# Antibody Fv design against GJ21863 from Tepidicaulis

Target sequence: MKKKQTAAPAATLLLTLMLAFMVPPASAQNIAKLRCADVDEEKIVPLAIWLDGYRAAHMKSTEADESWMTHVRDKLLMECEETPHALILPVIDEMIRRY

Starting Fv, numbered sequentially along each chain: VH: QVQLVQSGAEVKKPGSSVKVSCKASGGTFGNPVFSWVRQAPGQGLEWMGGILPIFGKANYAQKFQGRVTITADESTSTAYMELSSLRSEDTAVYYCARRQLGKYRFDFWGQGTLVTVSS VL: DIQMTQSPSSLSASVGDRVTITCRASQSILDFLNWYQQKPGKAPKLLIYAASNLQSGVPSRFSGSGSGTDFTLTISSLQPEDFATYYCQQSYKRPYTFGQGTKVEIK

All structures and binding effects here were predicted, and none was measured experimentally.

## Light F32→L

Against the starting design, the light F32→L mutant won on predicted affinity and became the baseline, the best design so far. In CDR-L1, phenylalanine had rested against target R35, A37, P84 and H85, whereas leucine kept only A37 and H85. Heavy Y104 lost its hydrogen bond to the target's C80 backbone, but light Y92 and R94 gained backbone hydrogen bonds with target H85 and E82, and light K93 reached target T83. The smaller side chain may have let CDR-L3 settle closer.

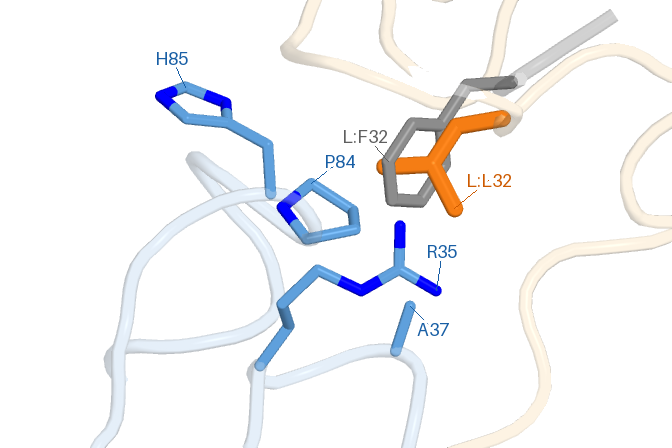
Light F32→L beside target R35, A37, P84 and H85, with the old side chain gray, the new one orange and target residues blue. Dashes in these pictures mark polar contacts in a single prediction; only those that persist from model to model count as bonds in the text.

## Heavy N31→R

What heavy N31→R did to modelled binding was weaken it, so asparagine stayed. This CDR-H1 residue had hydrogen-bonded to target E41 through both backbone and side chain. Arginine traded those bonds for a salt bridge and brought its positive charge near target R73. Either the lost bonds or the repulsion could have outweighed the new pairing.

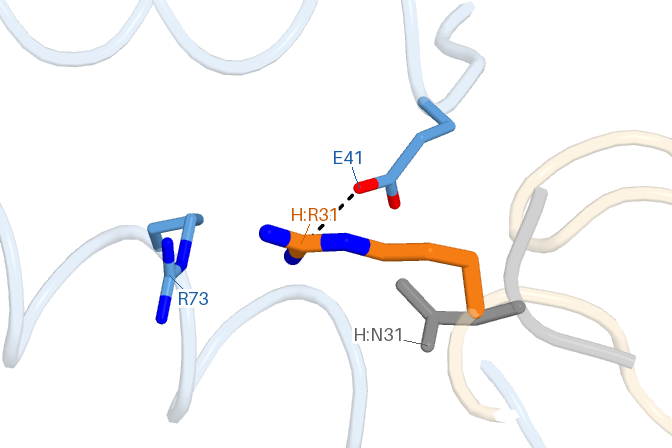
Heavy N31→R with target E41 and R73.

## Light R94→L

Judged against the baseline, light R94→L conferred improved predicted binding and was carried forward. The CDR-L3 arginine had formed a salt bridge with target E82 and a hydrogen bond to the E81 backbone. Leucine gave up both but still lay against the two glutamates and kept the backbone hydrogen bond with E82. Light Y96 also loosened from target E81 and P84. These losses did not explain the gain, though exposed salt bridges often contribute little because water competes for the charges.

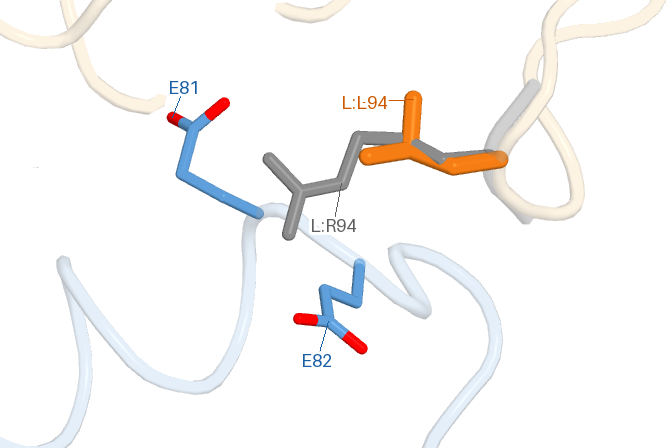
Light R94→L with target E81 and E82.

## Heavy V33→T

Predicted affinity after heavy V33→T stood far below the baseline's, and the swap was dropped. The CDR-H1 valine had only grazed target E81, and the mutant could not be placed reliably on the target. Threonine replaces a methyl with a hydroxyl, so a nonpolar group may have been needed to support the surrounding loops.

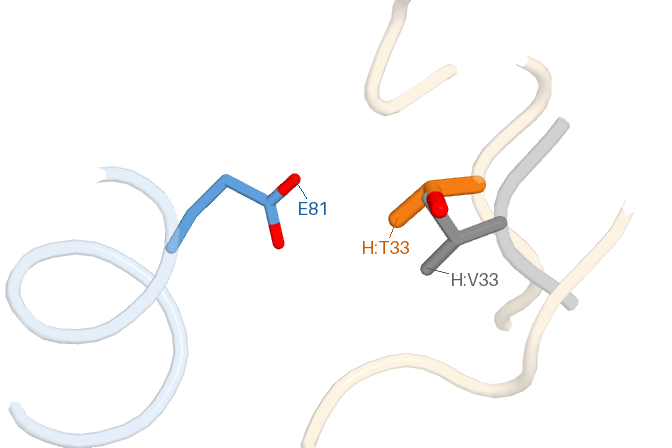
Heavy V33→T near target E81.

## Heavy L101→S + light Y92→P

The heavy L101→S + light Y92→P mutant lost heavily to the baseline on computed affinity, with no dependable binding geometry. Heavy L101 in CDR-H3 had leaned on target E41 and L77, while light Y92 in CDR-L3 had held target H85 through close contact and backbone hydrogen bonds. Serine offers little nonpolar surface, and proline restricts the backbone and lacks an amide hydrogen. Either could have been responsible, and neither was kept.

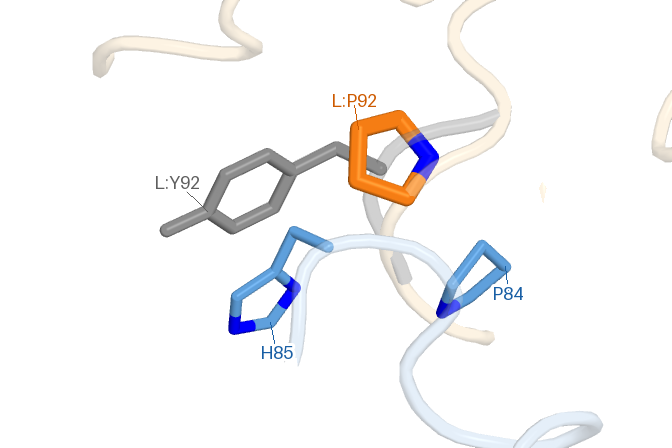
Light Y92→P with target P84 and H85, the mutant laid onto the earlier design's pose.

## Heavy L52→I

Heavy L52→I left predicted binding about as it was, so the baseline held. Both isomers sat against target E81 from CDR-H2, suggesting that the site tolerated different branching at the same size. Heavy K103 lost a salt bridge with target E42 and heavy Y104 lost contact with E81, at no evident net cost.

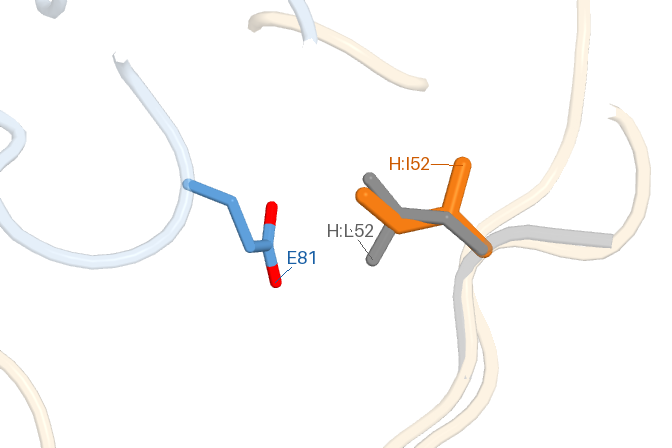
Heavy L52→I at target E81, the old binder laid onto the new pose.

## Heavy K57→A + heavy G102→R

Relative to the baseline, heavy K57→A + heavy G102→R conferred greatly diminished modelled binding and was discarded. K57 in CDR-H2 had touched target M78 and formed a salt bridge with E82, a pairing alanine cannot make. G102 in CDR-H3 had skimmed target V39, D40, L77 and E81, where arginine may have lacked room. The mutant had no trustworthy pose, and the two effects could not be separated.

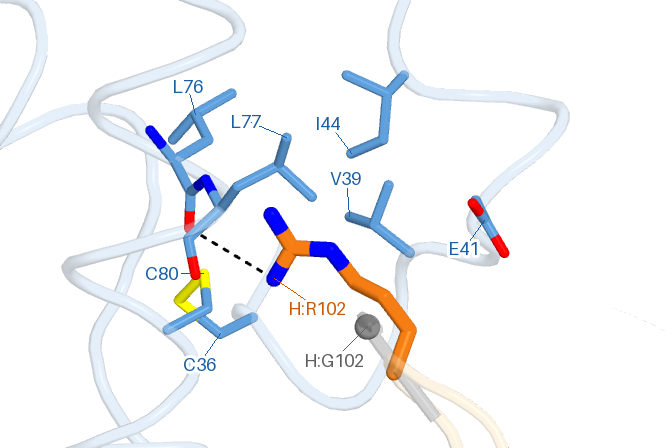
Heavy G102→R among target residues including V39, E41, L77 and C80.

## Heavy N31→L + heavy G102→K

Expected affinity after heavy N31→L + heavy G102→K fell far below the baseline's, and neither swap was retained. Leucine could not reproduce asparagine's side-chain hydrogen bond to target E41, and lysine again put a long chain where glycine had lain near the target. No reliable pose emerged. Crowding at heavy 102 would fit both mutants there, but each carried another swap.

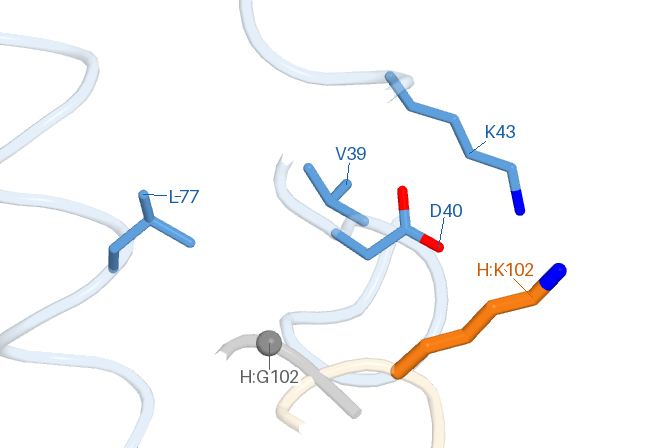
Heavy G102→K with target V39, D40, K43 and L77, the mutant laid onto the earlier design's pose.

## Heavy L52→M + light Y92→L

Against the baseline, heavy L52→M + light Y92→L lost by a wide margin on predicted affinity and was set aside. It put a longer, more flexible chain at the contact with target E81 and removed the aromatic ring beside target H85. Its placement was too uncertain to show new contacts. Both replacements of light Y92 had lacked that ring, hinting at its value without isolating it.

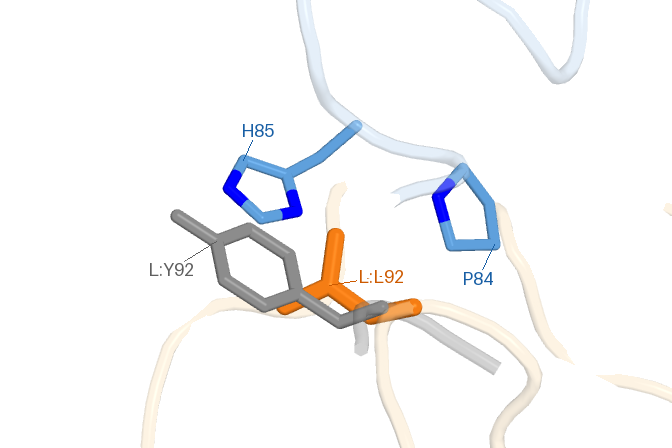
Light Y92→L with target P84 and H85.

## Heavy Q100→D + heavy Y104→F

What heavy Q100→D + heavy Y104→F did to computed binding was weaken it sharply, leaving the baseline in place. Within CDR-H3, glutamine had brushed target E41 and E42, while aspartate made no lasting contact. Phenylalanine preserved tyrosine's contacts with target A37, C80, E81 and P84, although light L94 slipped off E81. A new negative charge near the glutamates or the missing hydroxyl could have caused the drop.

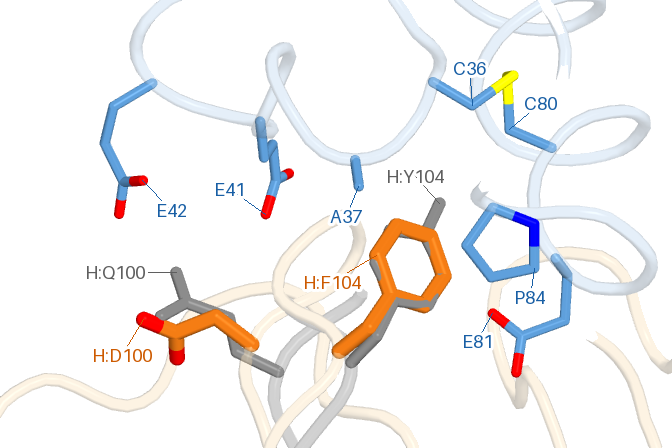
Heavy Q100→D + heavy Y104→F with target residues including A37, E41, E42, C80, E81 and P84.

## Heavy L52→F + heavy L101→S

Compared with the baseline, heavy L52→F + heavy L101→S conferred much poorer predicted binding and was not adopted. Phenylalanine kept target E81 and also reached L77, but serine only grazed the E41 and L77 surface that leucine had covered. The heavy K103 salt bridge to target E42 and the heavy Y104 contact with E81 also disappeared, as they had harmlessly with L52→I. Lost nonpolar contact at heavy 101 would fit both serine mutants, though the bulkier ring may have contributed.

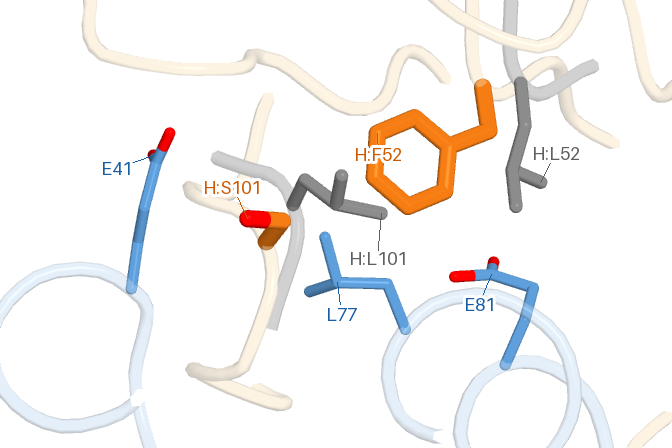
Heavy L52→F + heavy L101→S with target E41, L77 and E81.

## Heavy N31→Y

Modelled affinity after heavy N31→Y stood below the baseline's, and asparagine again stayed. Tyrosine remained against target E41 and kept the backbone hydrogen bond, but not the side-chain one. Heavy Q100 gained a hydrogen bond to E41, while heavy L101 lost contact with it and heavy K103 lost its salt bridge to target E42. Together with the arginine result, this suggested that a compact amide suited E41 best.

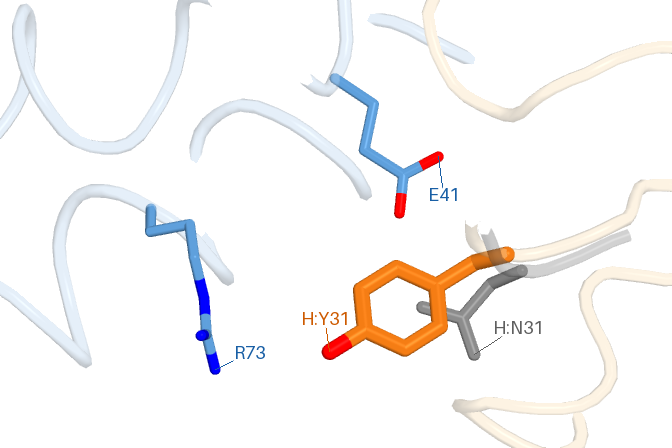
Heavy N31→Y with target E41 and R73.

## Heavy L52→I + light K93→Q

The heavy L52→I + light K93→Q mutant beat the baseline on predicted affinity and replaced it. Isoleucine still met target E81, with the same losses at heavy K103 and Y104 as before. Because L52→I alone had tied, the gain probably came from K93→Q, at least in this pairing. Lysine and glutamine both made only glancing contact from CDR-L3 with target E82 through H85, so the contacts offered no explanation.

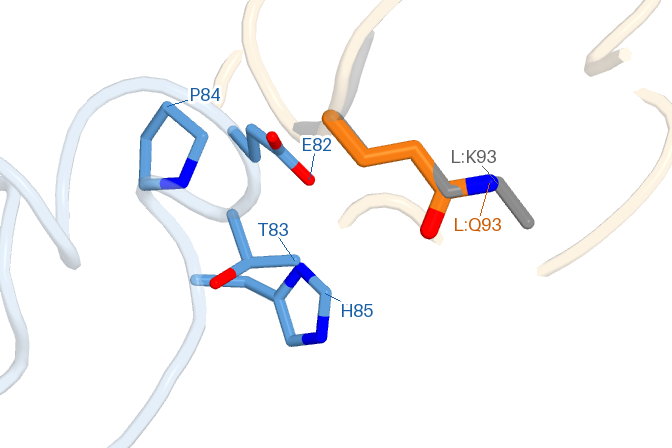
Light K93→Q beside target E82, T83, P84 and H85.

## Light S91→T + light Y96→W

Light S91→T + light Y96→W left expected binding essentially unchanged, and neither CDR-L3 swap was carried forward. Threonine, like serine, only skimmed target P84, whereas tryptophan pressed against it more fully than tyrosine had. Heavy L101 and Y104 gained contact with target E81, and Y104 recovered its hydrogen bond to the C80 backbone, while light L94 lost E81. The added contacts brought no apparent net benefit.

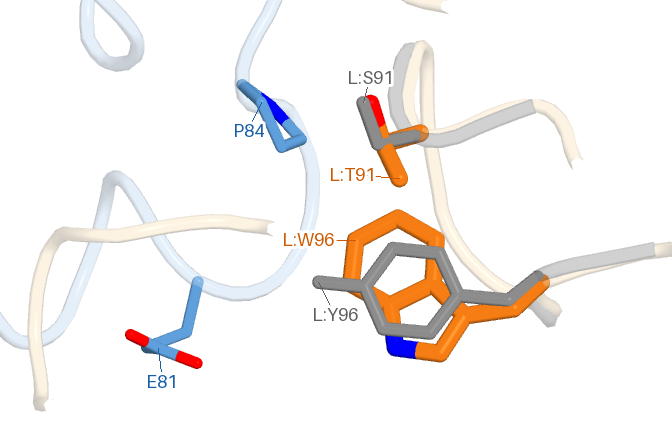
Light S91→T + light Y96→W with target E81 and P84.

## Heavy Y104→I

Judged against the baseline, heavy Y104→I conferred far weaker modelled binding, so tyrosine remained. Isoleucine touched target A37 and P84 just as tyrosine had, leaving the drop unexplained by contacts alone. Tyrosine's shape and hydroxyl may both have mattered, since the earlier phenylalanine mutant also fared poorly, albeit with a second swap.

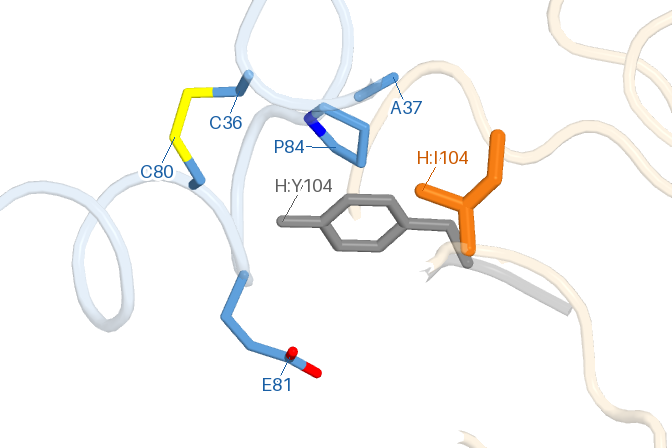
Heavy Y104→I with target residues including A37, C80, E81 and P84.

## Heavy I54→R

Predicted affinity after heavy I54→R stood about level with the baseline's, and the swap was not kept. The CDR-H2 isoleucine had made no consistent target contact. Arginine formed a salt bridge with target D74 but also approached the like-charged R73, and heavy F55 lost contact with target L77. These effects may have cancelled.

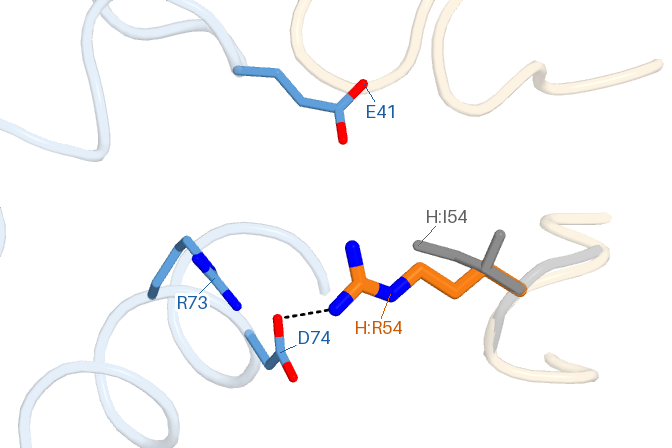
Heavy I54→R with target E41, R73 and D74.

## The final design and the target's preferences

The best design carried heavy L52→I + light F32→L + light K93→Q + light R94→L. It was predicted to bind far better than the start, with moderate confidence in the modelled interface.

Final sequence: VH: QVQLVQSGAEVKKPGSSVKVSCKASGGTFGNPVFSWVRQAPGQGLEWMGGIIPIFGKANYAQKFQGRVTITADESTSTAYMELSSLRSEDTAVYYCARRQLGKYRFDFWGQGTLVTVSS VL: DIQMTQSPSSLSASVGDRVTITCRASQSILDLLNWYQQKPGKAPKLLIYAASNLQSGVPSRFSGSGSGTDFTLTISSLQPEDFATYYCQQSYQLPYTFGQGTKVEIK

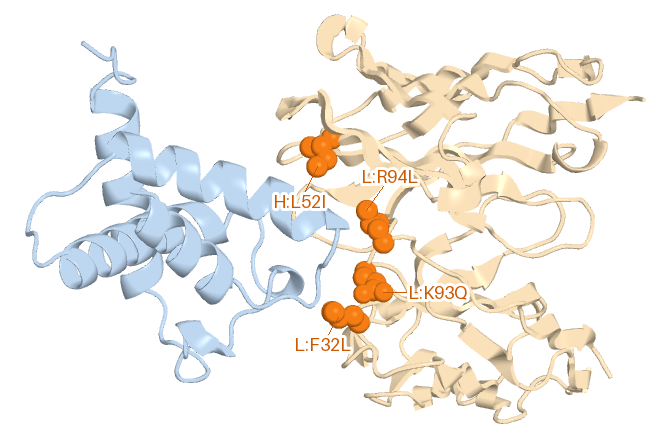
The final complex, with the target pale blue, the binder pale orange and side chains that differ from the start as orange spheres.

On the heavy chain, the predictions favored asparagine at 31 to hydrogen-bond with target E41, valine at 33, and tyrosine at 104 against target A37 and P84. Leucine or isoleucine served at heavy 52, against target E81. Keeping heavy L101 on target E41 and L77, heavy G102 small and light Y92 on target H85 also looked prudent, although that evidence came from paired swaps. Heavy F55 on the target's D74, L77 and M78 helix face, heavy K103 against D40, and the salt bridges from heavy R99 to E81 and light D31 to R35 completed the interface but were never varied.

On the light chain, the predictions favored leucine at 32 beside target H85, leucine at 94 along target E81 and E82, and probably glutamine at 93, with CDR-L3 hydrogen-bonding to the target's backbone. Despite the site's many acidic residues, they gave no support to adding positive charge. They argued against bulky replacements at heavy 31, a hydroxyl at heavy 33 and removal of the tyrosine ring at heavy 104.